User: Which surface does this 75-residue minibinder cover on its target, an Aeromonas SRPBCC family protein?

Target: MPIPNMESLYSIIIPAPINVVWDEFTTEKGIRNFMAPVCHVIAQPNGPFEIFFENVCDNNEQSSGGSYFLSVIPHKLISLSWSFSSKFPTLQNQKILICIYFKSKDDKTVVSFYQEEGLSSGDWAYGCEFSRNLWENIFLPRLQQRFIHGPIDWSSFPLLDNKHITRVSIYP

Starting binder: DDDDEIVRRLSGKLSSKAAKLLKNLRRKVKKNPSPKLYYIFKTVLVSVEVSEYFLNDQDDVIELVKVSVKNVEDE

Folding the sequences together gives this model.
């Protein structure tokens, strides 16, 4: 597995202090605020990091049953063994390494996302692209918007307000 | 192999204690590979590589990812 290209890490600014953003990722209430309506999250090594879109039409493909924490370093780093979407039945016994880094910047938090790359073709490549798209274009933007517009209302189909999405490059 | 070369390169970014821990982790991965151990190793590699830019402080890369997730023990 190649080491990341530093210029390729997706980073986004969240308008909240680092302890608050950390709690959003590491508690079930926090996950329900931005990531999924149903979850099973115990933030410790080998603890579950599972999200489910039960009763939310057209979003079951975003569920992550079988995902779990590899490392949990408060206010600094999470790494996950992340399950492929059920959309990819041939990949159900495989996992993706995801690392999430947290850095204070002024009174806000920079959240940086790494996903392993691996194979360049086949189902694994498509599954990884689907997973990267969920994190970079749905989950992390919703985390940002949760602190702008309040917790996600899962009784309706949440929409992204693209006008408030702020992304940063850590590298010039 | 590629992982050995990466460990050598990244060891140069670390204190001598952390570099030793990284080399010991690499040896453990080679001797008794498992998917979880391998992903903890990869977590460590990524973290050493990115810590200068994506963490406020490195504290020898967060105590070499808290002693390689507490030596992958307790299972």
């Amino acid at each position: 597995m190649p080491i990341p290209n530093m210029e390729s890490l997706y980073s986004i600014i969240i308008p909240a202090p680092i302890n608050v953003v950390w709690d959003e990722f590491t508690t079930e209430k926090g996950i329900r605020n931005f990531m999924a309506p149903v979850c099973h999250v115990i933030a410790q090594p080998n603890g579950p990091f599972e999200i489910f879109f039960e009763n939310v039409c057209d979003n079951n493909e975003q569920s992550s049953g079988g995902s779990y924490f590899l490392s949990v370093i408060p206010h600094k780093l999470i790494s996950l063994s992340w399950s492929f979407s059920s959309k990819f039945p041939t990949l159900q016994n495989q996992k993706i390494l995801i690392c999430i880094y947290f850095k204070s910047k002024d009174d806000k938090t920079v959240v940086s996302f790494y996903q392993e790359e691996g194979l360049s073709s086949g189902d694994w490549a498509y599954g990884c692209e689907f997973s990267r798209n969920l994190w970079e274009n749905i989950f992390l933007p919703r985390l940002q918007q949760r602190f702008i517009h309040g917790p996600i209302d899962w009784s309706s189909f949440p929409l992204l307000d693209n006008k408030h999405i702020t992304r940063v490059s850590i590298y010039p | 192999d590629d992982d050995d070369e990466i460990v050598r390169r990244l060891s140069g970014k670390l204190s001598s204690k952390a570099a030793k821990l990284l080399k010991n982790l690499r040896r453990k991965v080679k001797k008794n590979p498992s998917p979880k151990l391998y992903y903890i190793f990869k977590t460590v590699l990524v973290s050493v590589e990115v810590s200068e830019y994506f963490l406020n402080d490195q504290d020898d890369v967060i105590e070499l990812v808290k002693v390689s997730v507490k030596n992958v023990e307790d299972e």

Advisor: It covers a largely hydrophobic face of beta strands and nearby loops, mainly using its third and fourth helices. All structures and binding outcomes here are computed, not measured.

User: Is binding diminished by mutating asparagine 56 to isoleucine, in the loop between those helices?

Advisor: No, predicted binding is enhanced. Asn56 touches target Lys103 and hydrogen-bonds to the Ser104 backbone, whereas isoleucine rests against target Tyr101. Covering that aromatic ring may be worth more than the lost bond. This design becomes the parent sequence, the baseline for comparison.

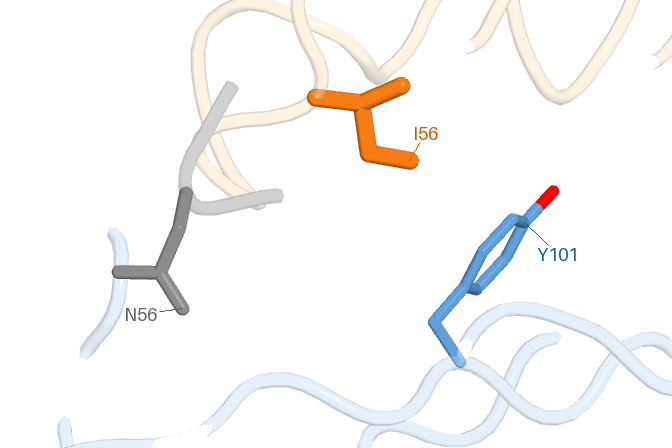
Asparagine 56 (gray) to isoleucine (orange) near target Tyr101 (blue), with the old binder overlaid on the new pose. Dashes in these pictures mark polar contacts in a single prediction; the text counts only contacts that most of the models share.

User: What is your best estimate for serine 47 to leucine, in helix 3: does it strengthen, weaken or preserve binding?

Advisor: It preserves it, by this estimate. Serine's hydrogen bond to target Tyr101 gives way to a nonpolar contact with target Leu77, apparently an even trade. The parent sequence keeps serine.

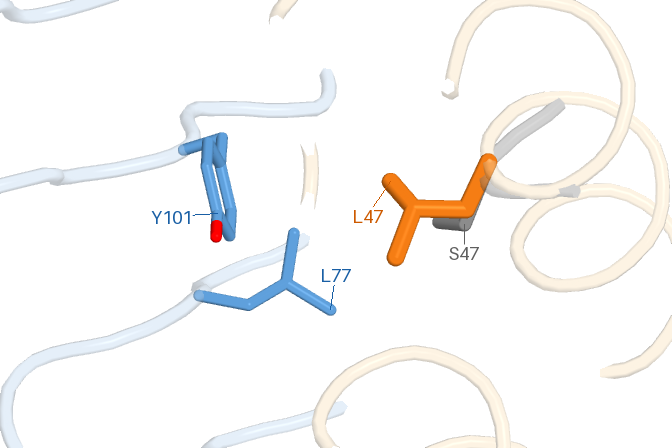
Serine 47 to leucine, with target Leu77 and Tyr101.

User: Would ordering threonine 43 to leucine, also in helix 3, give me a better binder?

Advisor: No, a far worse one is predicted. Thr43 hydrogen-bonds to target Ser79 and touches Cys99. Leucine reaches target Leu97 but has no hydroxyl for that bond, and binder Tyr39 also loses its hydrogen bond to target Glu116.

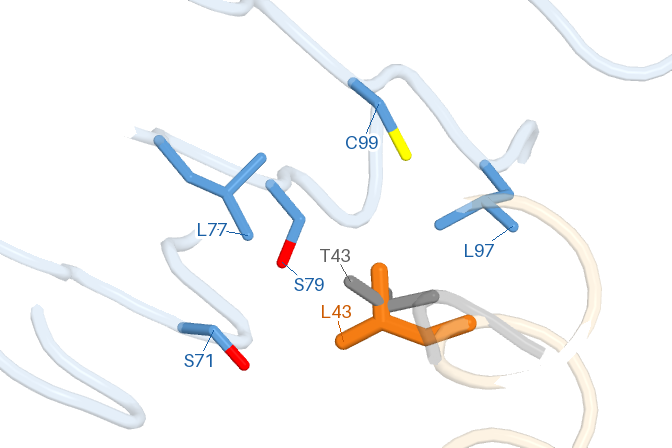
Threonine 43 to leucine, with target Ser79, Leu97 and Cys99.

User: Does pairing lysine 36 to leucine with threonine 43 to isoleucine, along that helix, reduce the binder's hold?

Advisor: Yes, the modelled hold is greatly reduced. Lys36 hydrogen-bonds to target Asn46 and touches Tyr68, while leucine finds no lasting partner. Ile43 adds contacts with target Leu70 and Leu97 but forfeits the Ser79 bond. This design alone cannot divide the blame.

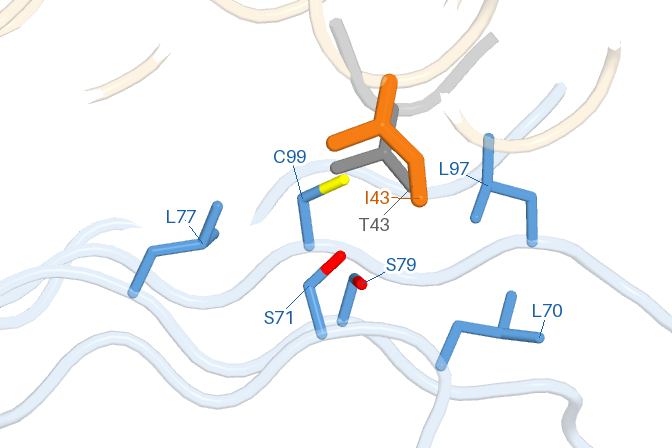
Threonine 43 to isoleucine, with target Leu70, Ser79 and Leu97.

User: If I changed leucine 45 to glycine, within helix 3, would binding suffer?

Advisor: Yes, predicted binding suffers severely. Leu45 touches target Met1, but the glycine design cannot be placed reliably, so its contacts are unknown. Glycine's flexibility may destabilize the helix.

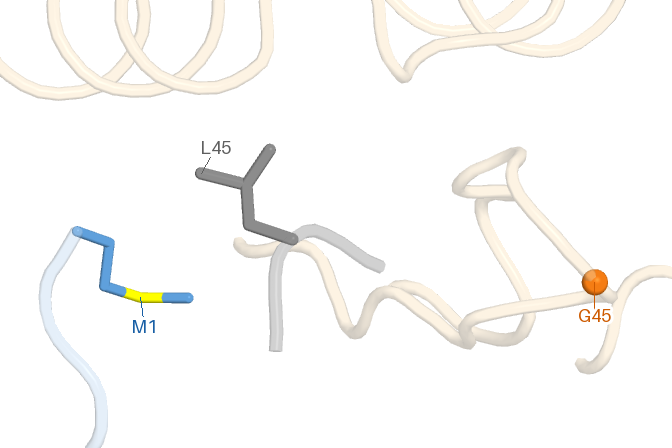
Leucine 45 to glycine near target Met1, with the variant overlaid on the earlier pose.

User: True or false: against the parent sequence, glutamate 63 to isoleucine, in helix 4, changes binding very little.

Advisor: False; computed binding deteriorates sharply. Glu63 lies against target Ile73 and forms a salt bridge with Lys76. Isoleucine keeps neither contact, and the binder shifts, suggesting that the charge pair helps position it.

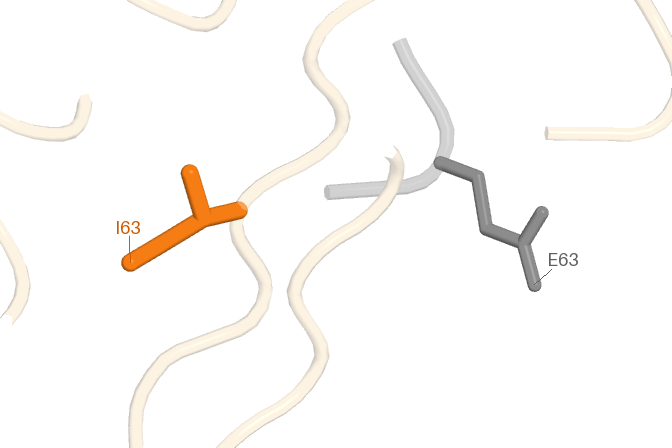
Glutamate 63 to isoleucine, with the old binder overlaid on the new pose.

User: Is binding diminished in the threonine 43 to histidine design?

Advisor: Yes, greatly diminished in the prediction. Histidine still hydrogen-bonds to target Ser79, so that bond alone seems insufficient. It trades target Cys99 for Leu97, and binder Tyr39 loses its bond to target Glu116. The ring may be too bulky here.

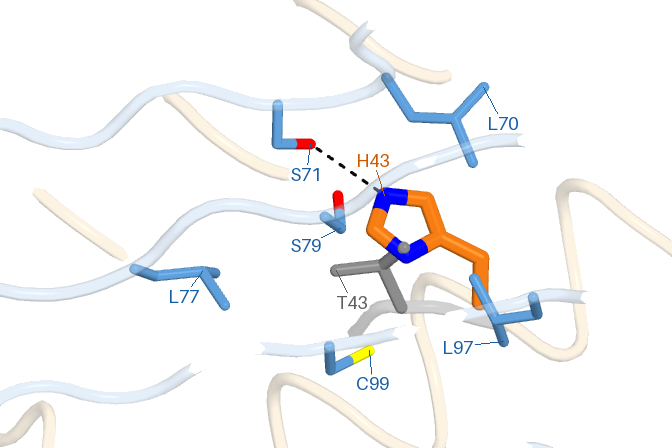
Threonine 43 to histidine, with target Ser79, Leu97 and Cys99.

User: Would you estimate that valine 46 to tryptophan, in helix 3, strengthens, weakens or preserves binding?

Advisor: It weakens it, by this estimate. Valine touches target Tyr114. Tryptophan additionally reaches target Ile3, Pro4, Leu97 and Cys99, but binder Ile40 leaves target Leu70. Despite its wider reach, the large ring may keep the helix from settling.

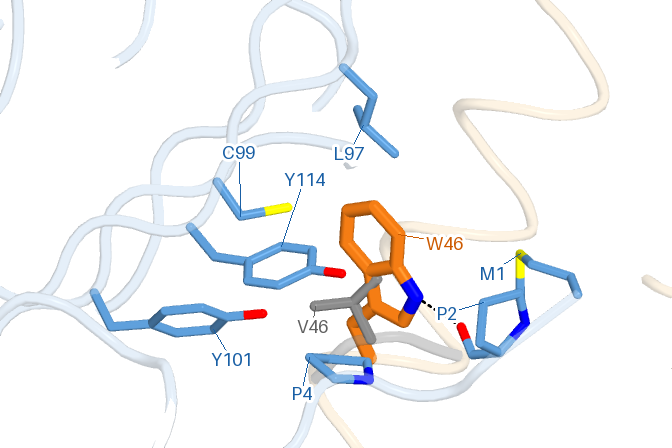
Valine 46 to tryptophan, with target Pro4, Leu97, Cys99 and Tyr114.

User: Would tyrosine 53 to leucine, near the end of helix 3, give me a better binder?

Advisor: Yes, a better binder is predicted. Tyrosine only grazes target Ile170, whereas leucine nestles against Met6, Ile170 and Tyr171, perhaps fitting that nonpolar patch more closely. The backbone of binder Phe54 also gains a hydrogen bond to target Lys103. Leu53 joins Ile56 in the parent sequence.

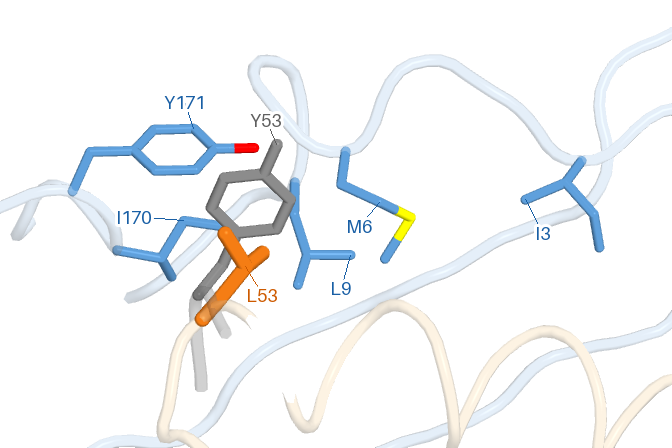
Tyrosine 53 to leucine, with target Met6, Ile170 and Tyr171.

User: On this new parent sequence, does threonine 43 to histidine reduce the hold?

Advisor: Yes, the predicted hold is much reduced. Histidine hydrogen-bonds to target Ser71 as well as Ser79, but loses Cys99, and the bond between binder Tyr39 and target Glu116 disappears again. Extra bonding apparently cannot offset a poor fit.

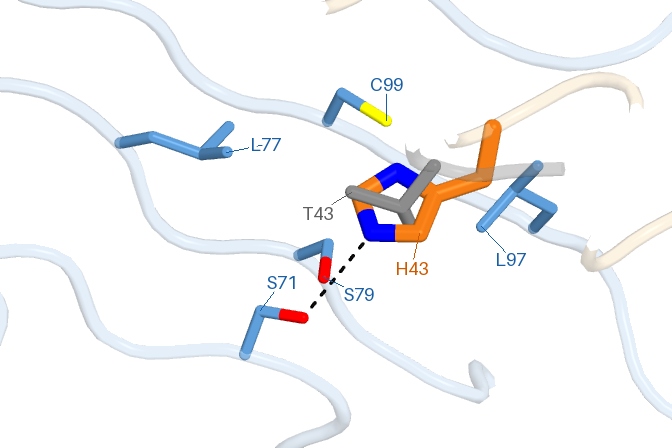
Threonine 43 to histidine, with target Ser71, Leu77 and Ser79.

User: If threonine 43 to isoleucine were made alone, would binding suffer?

Advisor: Yes, it is expected to suffer badly, even with binder Lys36 intact. Isoleucine is branched like threonine, keeps target Cys99 and adds Leu70 and Leu97, but cannot hydrogen-bond to Ser79. Taken together, the mutations here suggest a need for both small size and a polar group.

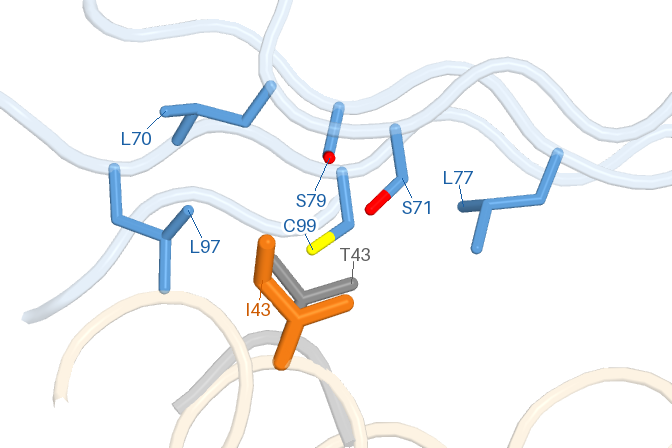
Threonine 43 to isoleucine, with target Leu70, Ser79 and Cys99.

User: True or false: aspartate 60 to glutamine, in helix 4, changes binding very little.

Advisor: False; modelled binding deteriorates greatly. Asp60 forms a salt bridge with target Lys76, while neutral glutamine makes no persistent contact. The binder shifts, and its Glu63 and Leu64 leave target Ile73. Negative charge again appears to anchor this helix.

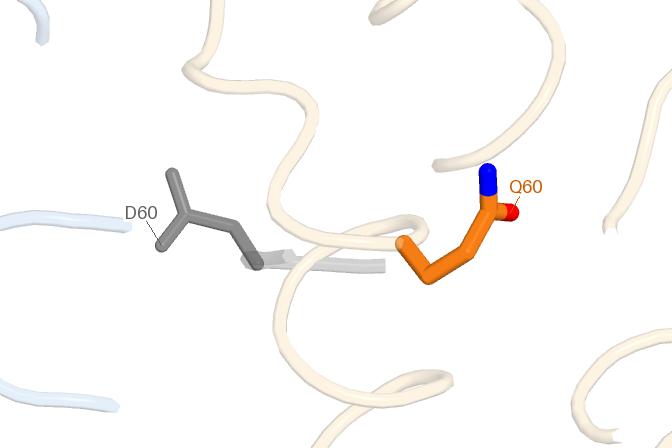
Aspartate 60 to glutamine, with the old binder overlaid on the new pose.

User: Is binding diminished by valine 50 to leucine, in helix 3?

Advisor: No, predicted binding is about the same. Both side chains touch target Tyr101, and leucine exchanges target Met6 for Pro4, one nonpolar neighbor for another. The parent sequence keeps valine.

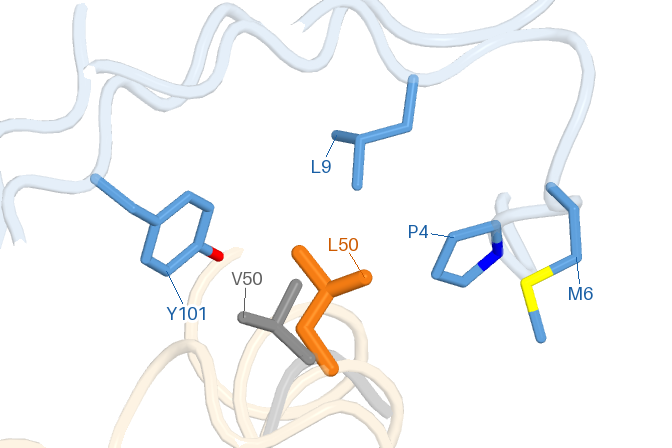
Valine 50 to leucine, with target Pro4, Met6 and Tyr101.

User: What is your estimate for valine 46 to serine: stronger, weaker or preserved binding?

Advisor: Far weaker, by this estimate. In the current parent sequence, valine sits against target Tyr101 and Tyr114, while serine touches only Pro4. A small polar group probably covers those rings poorly.

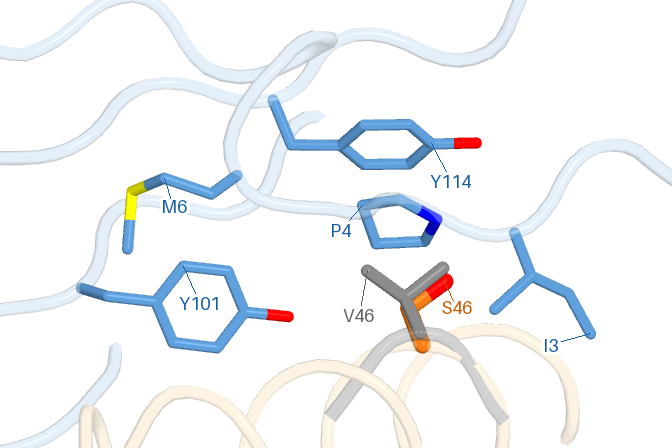
Valine 46 to serine, with target Pro4, Tyr101 and Tyr114.

User: Would ordering valine 50 to tyrosine together with valine 67 to glutamine, in helices 3 and 4, give me a better binder?

Advisor: Yes, the prediction is a better binder, and both mutations are kept. Position 50 moves from target Met6 and Tyr101 to Leu9. Position 67 leaves target Ile73 to touch Pro45 and hydrogen-bond to the Val72 backbone, which valine's side chain cannot do. Neither mutation appears alone, so neither can take the credit.

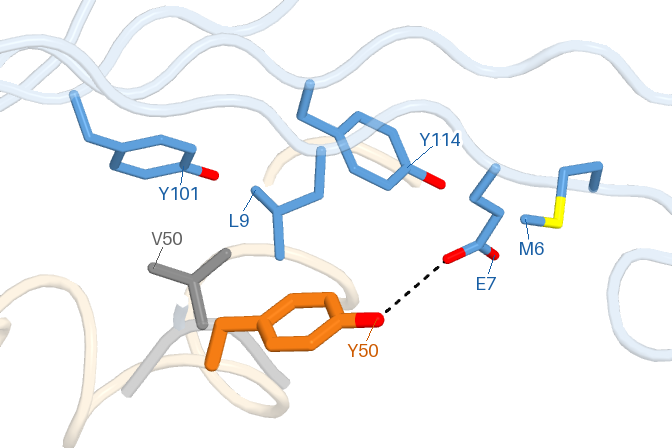
Valine 50 to tyrosine, with target Met6, Leu9 and Tyr101.

User: Which design is best overall?

Advisor: The one carrying Tyr50, Leu53, Ile56 and Gln67, which is predicted to bind far better than the start, with a confidently modelled interface.

Its sequence: DDDDEIVRRLSGKLSSKAAKLLKNLRRKVKKNPSPKLYYIFKTVLVSVEYSELFLIDQDDVIELVKQSVKNVEDE

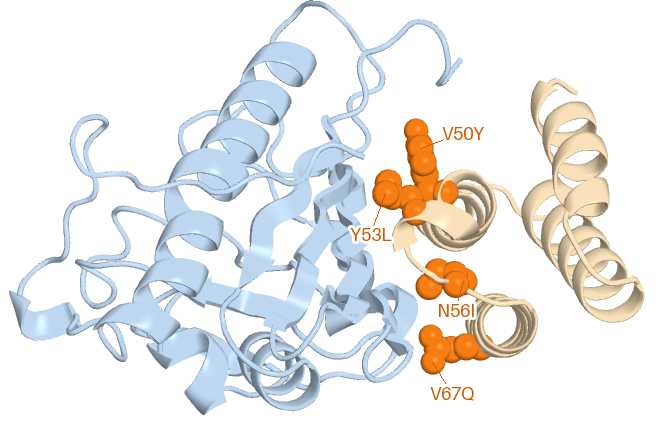
The final complex, with the target pale blue, the binder pale orange and the mutated side chains as orange spheres.

User: What does this target want from a binder?

Advisor: On binder helix 3, the predictions favor a small hydrogen-bonding threonine at 43 facing target Ser79, a compact hydrophobic residue at 46 against target Tyr101 and Tyr114, and leucine at 53. Binder Tyr39 and Phe54 supply aromatic contacts, though no mutation tests them. Beyond that helix, the predictions favor nonpolar Ile56 beside target Tyr101 and acidic residues at 60 and 63 near target Lys76. Tyr50 and Gln67 are favored as a pair, and positions 47 and 50 each tolerate leucine.

They disfavor bulky or purely nonpolar residues at 43, glycine at 45, tryptophan or serine at 46, and removing either negative charge. Fit and matching chemistry appear to matter more than simply touching more of the target.